User: A lone tyrosine stands out in a site formed mostly by strands of a bacterial copper-binding protein. How does this nanobody meet that surface?

The target: MADGPVATGKTVSVPATTSGSKTLHVKMESTKFVPDEVTVETGTTIIWVNEDTVKHNVTSSDGSFQSEDLVKGGAYSFTFREPGTYEYTCTLHPPGMKGTVIVED

The starting nanobody: QVQLVESGGGLVQPGGSLRLSCAASGSISNMLVVGWYRQAPGEQRESVASMFVFGKFYYADSVKGRFTISRDNAKNTVALQMNSLKPEDTAVYYCHALGPEGDPSRNYWGQGTQVTVSS

The two are predicted to dock like this:
């Protein structure tokens, strides 16, 4: 299985596995989003899980998604149905706790 | 629309065991997260154990090795096996599910079941 997902802008990607729901996991740890930038197809659901002992949230810059403050072990999800670039932050830890979701057709 | 109803709480001596069960009125097989939270008087609600759609588990440090989460998609239930119970495990335990995306909210909570660990 030498081929991974195709880099953006090259060829039609065949996911190595459909996770059954096009699901991607982003951790919140050490006051960072990990990974802090992801590129996904429309229809992808991202699940954020807080692995820090302090509370974090997921708040989009354009208001399209916003979680409550999440305790350790807490999770929030959002499904991206429209192409675009979505910047987001944890409003409890500005300015350094930022992330980006790039959604492509 | 999913409704969650917990059962199995009660009074138990330190060192004892309880098994909590959460019955769901709708399918839980497509939930992104199923799990258990707890809240003791005067404390914030905390995540105890969760199962994630991507096959990972979360357990609070205070319960690792003592608590086991499981689910039965055919019976539409989520369970929490609690062994070696301690007084600090005393709390109201809530079943929780995070549903697939829809608008509005995908969080589902049960009404809670009391667990009391006391001699």
């Amino acid at each position: 299985m030498a081929d991974g997902p195709v880099a953006t802008g090259k060829t039609v990607s065949v996911p190595a596995t459909t996770s059954g729901s096009k699901t991607l996991h982003v951790k919140m740890e050490s006051t960072k989003f990990v990974p802090d930038e992801v590129t996904v197809e429309t229809g992808t659901t991202i699940i954020w899980v807080n692995e820090d002992t302090v509370k974090h949230n997921v708040t989009s810059s354009d208001g399209s998604f916003q979680s409550e403050d999440l305790v350790k072990g807490g999770a929030y999800s959002f499904t991206f149905r429209e192409p675009g670039t979505y910047e987001y932050t944890c409003t409890l830890h500005p300015p350094g706790m930022k992330g980006t979701v790039i959604v492509e057709d | 629309q999913v409704q969650l109803v917990e059962s199995g709480g009660g009074l138990v001596q330190p060192g004892g065991s309880l098994r909590l069960s959460c019955a769901a009125s709708g399918s839980i097989s497509n939930m992104l997260v199923v799990g258990w939270y707890r809240q003791a008087p005067g404390e914030q609600r905390e995540s105890v154990a969760s199962m994630f759609v991507f096959g990972k588990f979360y357990y609070a440090d205070s319960v690792k090795g003592r608590f086991t989460i499981s689910r039965d998609n055919a019976k539409n239930t989520v369970a929490l096996q609690m062994n070696s119970l301690k007084p600090e495990d005393t709390a109201v335990y809530y079943c929780h599910a995070l549903g697939p995306e829809g608008d509005p909210s995908r969080n589902y909570w049960g009404q809670g079941t009391q667990v009391t660990v006391s001699s």

Reply: The nanobody's L98, in CDR3, rests against that tyrosine, Y76, and its neighbour A75. Binder residues L32, F52 and F54 cover the target's H25, I47 and V49. Nearby, the binder's S47 and Y58 meet the target's K72–G73 turn, and its D61 forms a salt bridge with K72. Numbering is sequential along each chain, with no antibody scheme. All structures and outcomes here are computed, not measured.

User: What does Y58F do in the first trial?

Reply: Predicted affinity is higher, and this becomes the working design. The CDR2 ring lies against the target's K72 and G73 both before and after. Only the hydroxyl is removed, which suggests that a plain nonpolar ring better suits the lysine's carbon chain and the exposed glycine backbone.

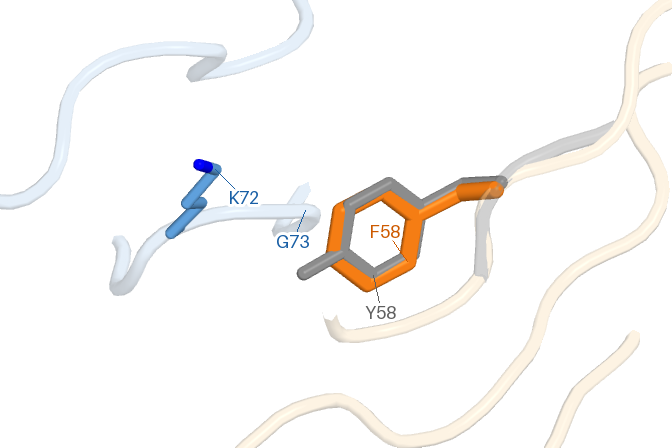
Y58F beside target K72 and G73, with the old side chain gray, the new one orange and target residues blue. The close-ups each come from a single predicted structure, whose polar contacts are dashed; a bond that most other predictions lack is treated as absent in the text.

User: And V53Y, also in CDR2?

Reply: The predicted effect is strongly negative. Valine only grazes the target's T23 and I47, while tyrosine presses against both. However, the binder's F54 loses its contact with I47, so the added bulk may displace a more useful neighbour.

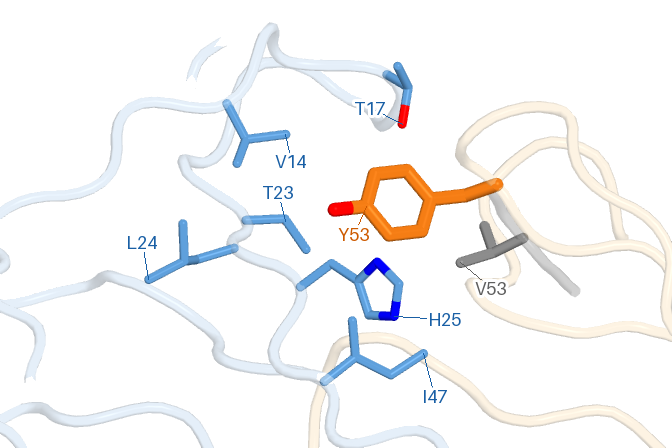
V53Y with target residues including T23, H25 and I47.

User: How does L98P fare?

Reply: Predicted affinity is much lower. Leucine sits against the target's A75 and Y76, but the proline variant has no reliable modelled placement. Proline has less reach and restricts the backbone, and either could matter.

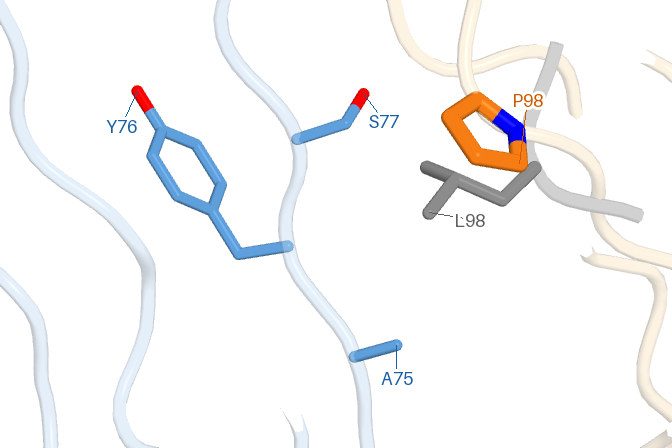
L98P near target A75, Y76 and S77.

User: What about L98F?

Reply: This too has a large negative predicted effect, and the docking becomes uncertain. Phenylalanine keeps the position hydrophobic, so the fit against A75 and Y76 probably depends on leucine's size and branched shape.

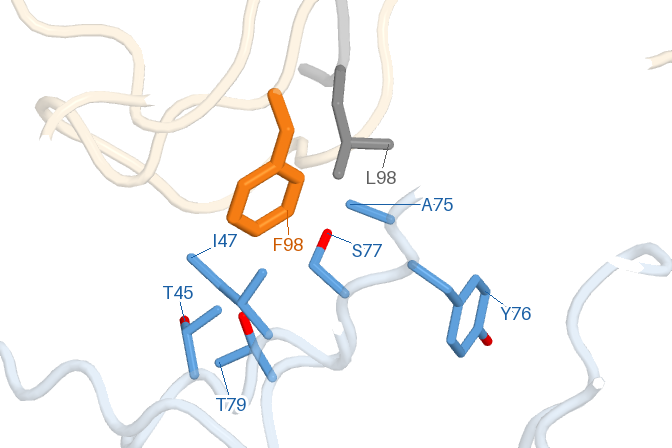
L98F with target residues including A75, Y76 and S77.

User: What happens with F54Y?

Reply: Predicted affinity falls sharply. In the working design, this CDR2 phenylalanine spans the target's H25, I47 and V49. With tyrosine, no convincing complex emerges, perhaps because the largely nonpolar patch has no room or partner for a hydroxyl.

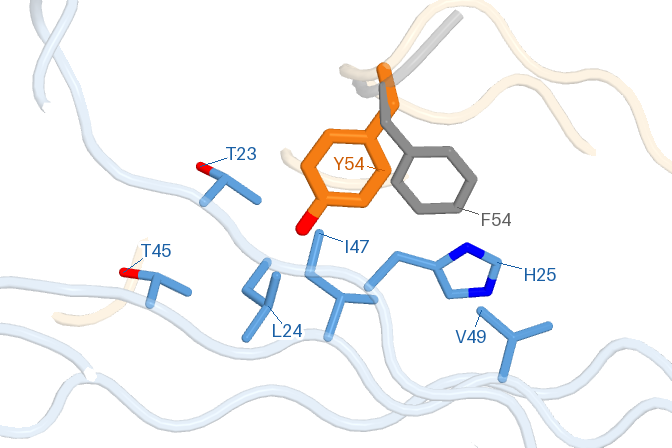
F54Y laid onto the earlier design's pose, near target H25, I47 and V49.

User: And E101Q, in CDR3?

Reply: The predicted effect is heavily negative. Glutamate just brushes the target's R81, and the glutamine variant cannot be placed with confidence. Losing the negative charge could weaken attraction to that arginine, though so faint a contact hardly explains the size of the drop.

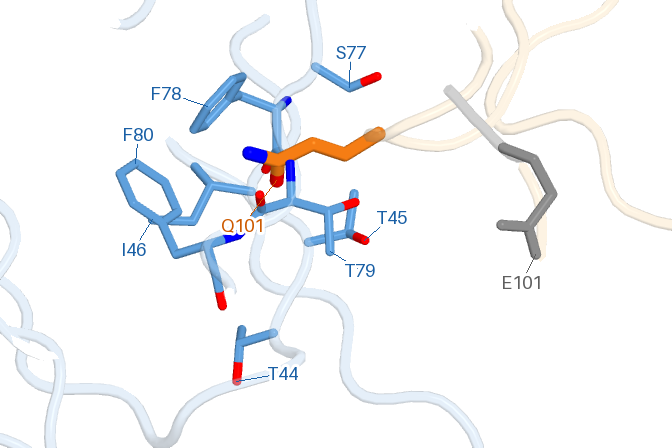
E101Q laid onto the earlier design's pose, with target residues including S77, F78 and T79.

User: What does F54L do?

Reply: It leaves predicted affinity far lower, with no dependable binding arrangement. Leucine is nonpolar, but it may lack the broad, flat face needed to cover H25, I47 and V49 together.

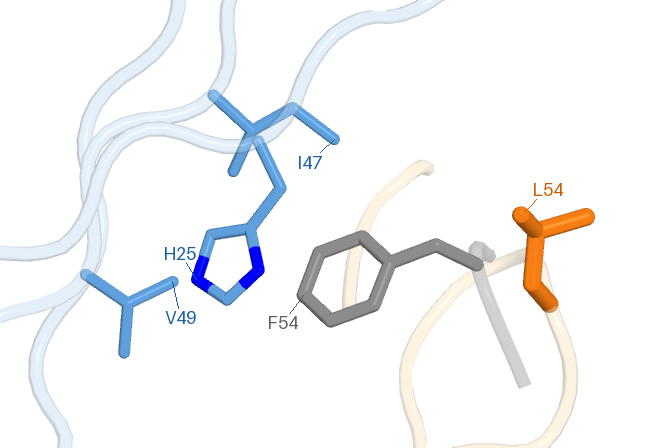
F54L laid onto the earlier design's pose, beside target H25, I47 and V49.

User: How about V33T, in CDR1?

Reply: The predicted effect is very negative. Valine makes only glancing contact with the target's A75, and with threonine the pose is in doubt. The two are similar in shape, so the new hydroxyl may disturb a nonpolar spot or the nanobody's own packing.

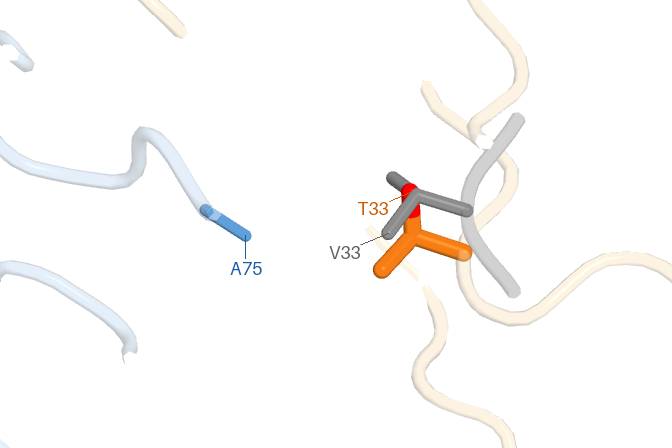
V33T near target A75.

User: And its neighbour, with L32N?

Reply: Much lower predicted affinity follows. Leucine leans on the target's I47, while the asparagine variant finds no clear placement. An amide is probably a poor partner for isoleucine, which offers it no side-chain hydrogen bonds.

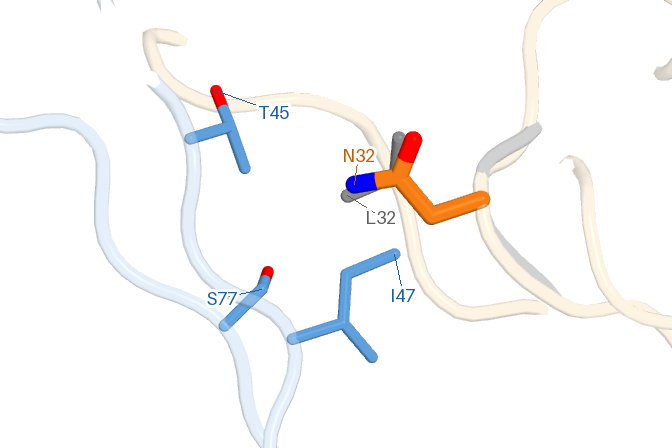
L32N laid onto the earlier design's pose, near target T45, I47 and S77.

User: What comes of F54I?

Reply: Predicted affinity drops steeply, and the complex is again poorly defined. Like leucine, isoleucine replaces the ring over H25, I47 and V49 with a smaller branched group. Hydrophobicity alone seems insufficient here.

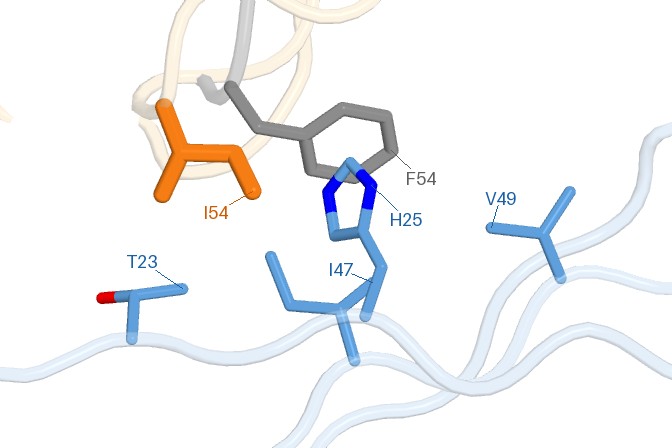
F54I with target T23, H25, I47 and V49.

User: How does F52W turn out?

Reply: Its predicted effect is strongly negative. This CDR2 phenylalanine rests on the target's V49, but tryptophan yields no trustworthy pose. The larger double ring may not fit in the same space.

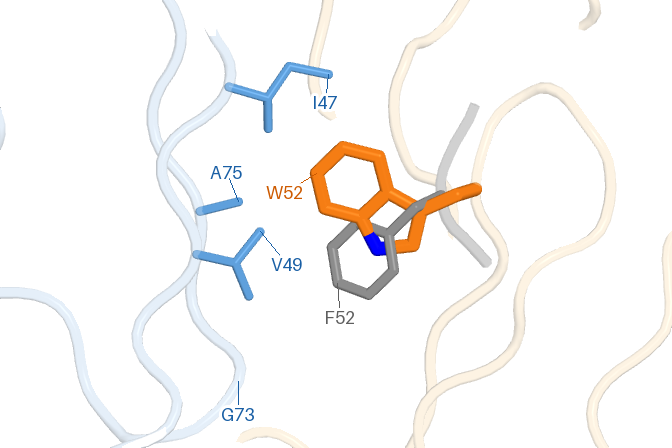
F52W laid onto the earlier design's pose, near target I47, V49, G73 and A75.

User: What about F58H?

Reply: Predicted affinity is far below that of the working design, and the binder's position is uncertain. Histidine keeps a ring, but a smaller, more polar one. Together with the tyrosine comparison, this suggests that K72 and G73 favor a nonpolar face.

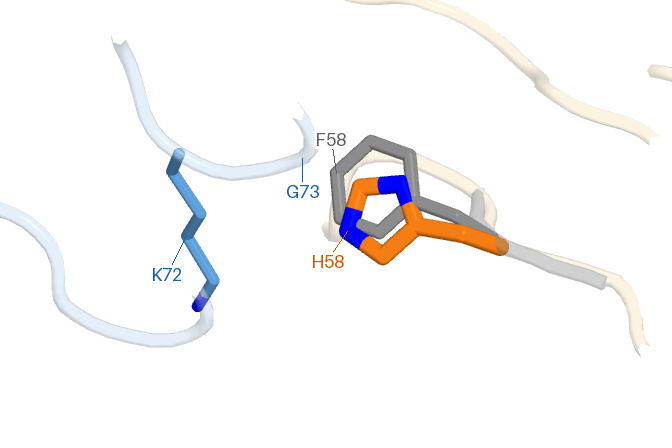
F58H laid onto the earlier design's pose, beside target K72 and G73.

User: And F58V?

Reply: The predicted effect is again large and negative, with no reliable docking. Valine is nonpolar but short, and probably cannot cover K72 and G73 as phenylalanine does.

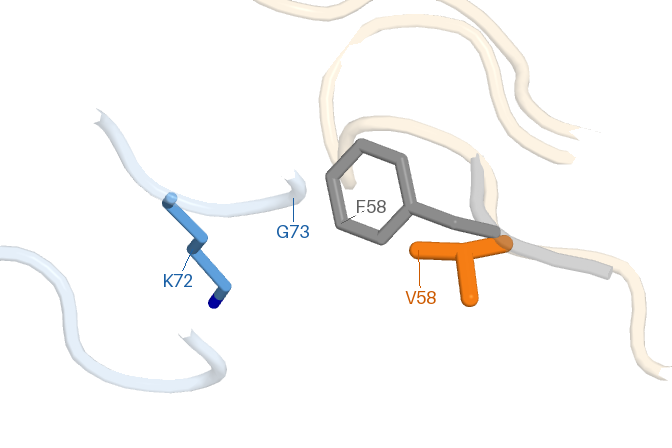
F58V laid onto the earlier design's pose, beside target K72 and G73.

User: What happens with F54P?

Reply: Predicted affinity is much lower, and no credible pose is found. Proline removes the aromatic cover over H25, I47 and V49 and may also bend CDR2. All the replacements tried here point to a close fit for phenylalanine.

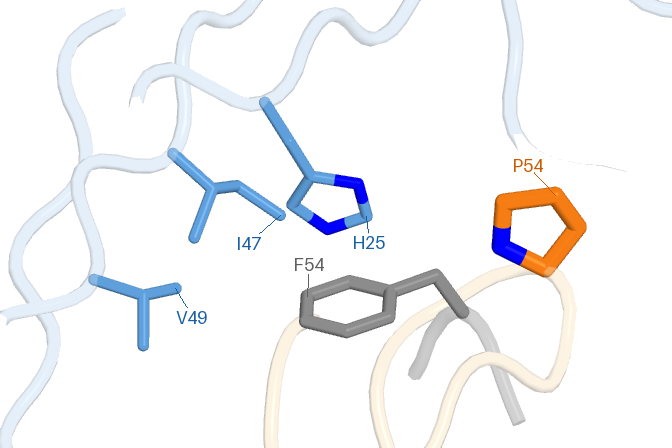
F54P near target H25, I47 and V49.

User: How does E101Y fare?

Reply: It has a strongly negative predicted effect and leaves the docking unresolved. Tyrosine and glutamine differ in size, yet both remove the charge near the target's R81. That is a plausible common cause, although the light original contact cannot establish it.

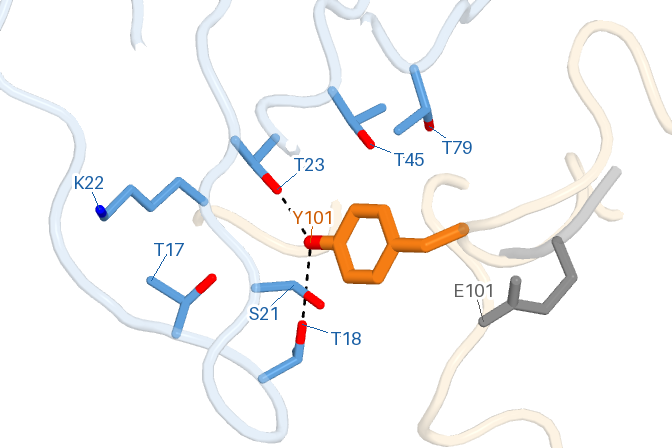
E101Y with target residues including T18, T23, T45 and T79.

User: And L98Y?

Reply: Predicted affinity falls a long way, with no convincing placement. A second aromatic residue thus does poorly where leucine meets A75 and Y76, supporting the idea that shape matters there.

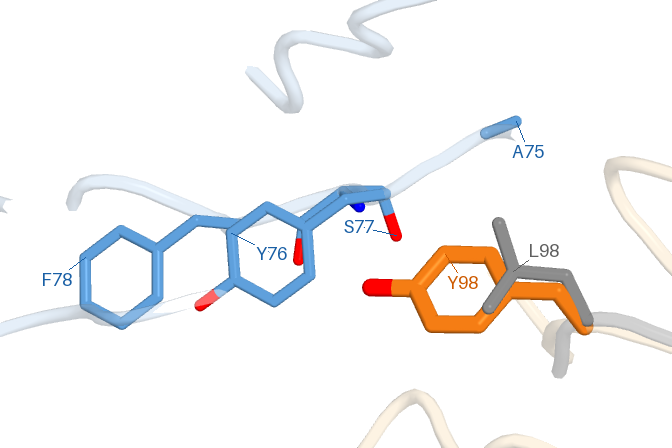
L98Y laid onto the earlier design's pose, near target A75, Y76, S77 and F78.

User: What does P104N do, further along CDR3?

Reply: Predicted affinity is much higher, and the working design is now Y58F/P104N. Proline simply rests on the target's Y76, whereas asparagine keeps that contact and adds a hydrogen bond to it.

The pose also shifts. The binder's D103 gains a backbone-to-backbone hydrogen bond with the target's T79 and packs against R81. The binder's S105 trades its earlier hydrogen bond with the target's S77 for one to that residue's backbone. Removing proline's constraint may let CDR3 settle along the strand, so the gain probably reflects more than the new amide.

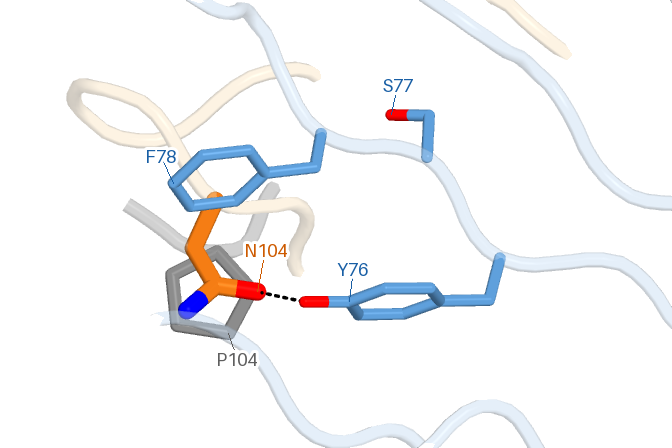
P104N with the old binder laid onto the new pose, beside target Y76, S77 and F78.

User: What about F57M, in CDR2?

Reply: The predicted effect is strongly negative. Neither phenylalanine nor methionine touches the target consistently, and the binder's K56 even gains a salt bridge with the target's E51. The contacts do not explain the loss, though F57 may help support its own loop.

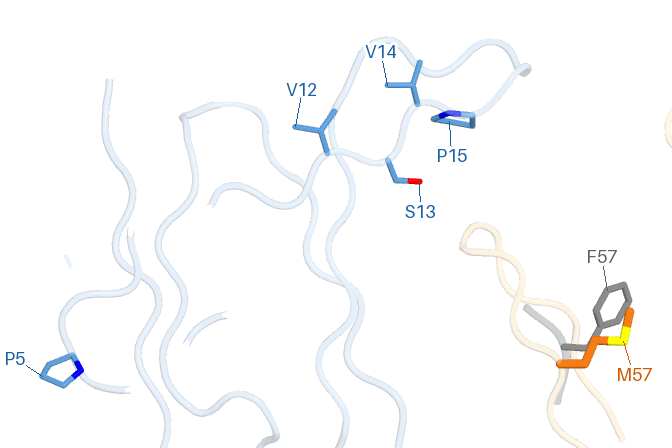
F57M with target P5, V12, S13, V14 and P15.

User: Which design is best overall?

Reply: Y58F/P104N, with far higher predicted affinity than the start and a confidently modelled interface.

Its sequence: QVQLVESGGGLVQPGGSLRLSCAASGSISNMLVVGWYRQAPGEQRESVASMFVFGKFFYADSVKGRFTISRDNAKNTVALQMNSLKPEDTAVYYCHALGPEGDNSRNYWGQGTQVTVSS

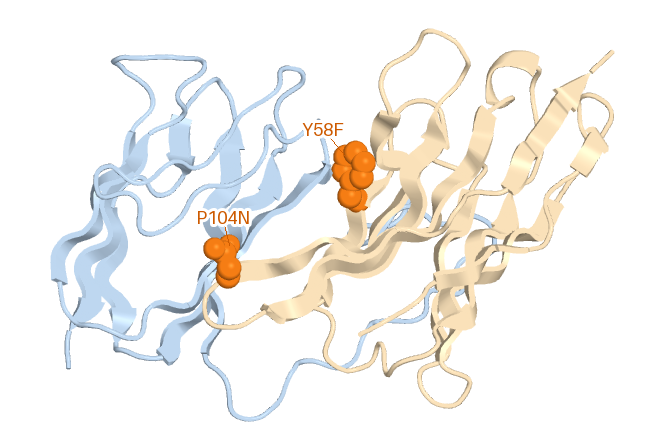
The final complex, with the target pale blue, the binder pale orange and the side chains changed by Y58F/P104N as orange spheres.

User: So what does this target want from a binder?

Reply: The predictions favor closely fitted nonpolar side chains. On the binder, that means phenylalanine at 54 over the target's H25, I47 and V49, at 52 against V49, and at 58 against K72 and G73. Leucine suits 32, against I47, and 98, against A75 and Y76. The binder's S47 contact with G73 and D61 salt bridge with K72 persist, though neither position is varied.

Along the target's Y76–R81 stretch, the predictions favor polar partners in CDR3. N104 hydrogen bonds to Y76, S105 to the S77 backbone, and D103 to the T79 backbone. D103 also lies against F78 and forms a salt bridge with R81.

They disfavor extra bulk at binder positions 52, 53 and 98, smaller side chains at 54 and 58, added polarity at 32, 33, 54 and 58, and proline at 54, 98 or 104. They also favor keeping E101 and F57, even though these touch the target little or not at all.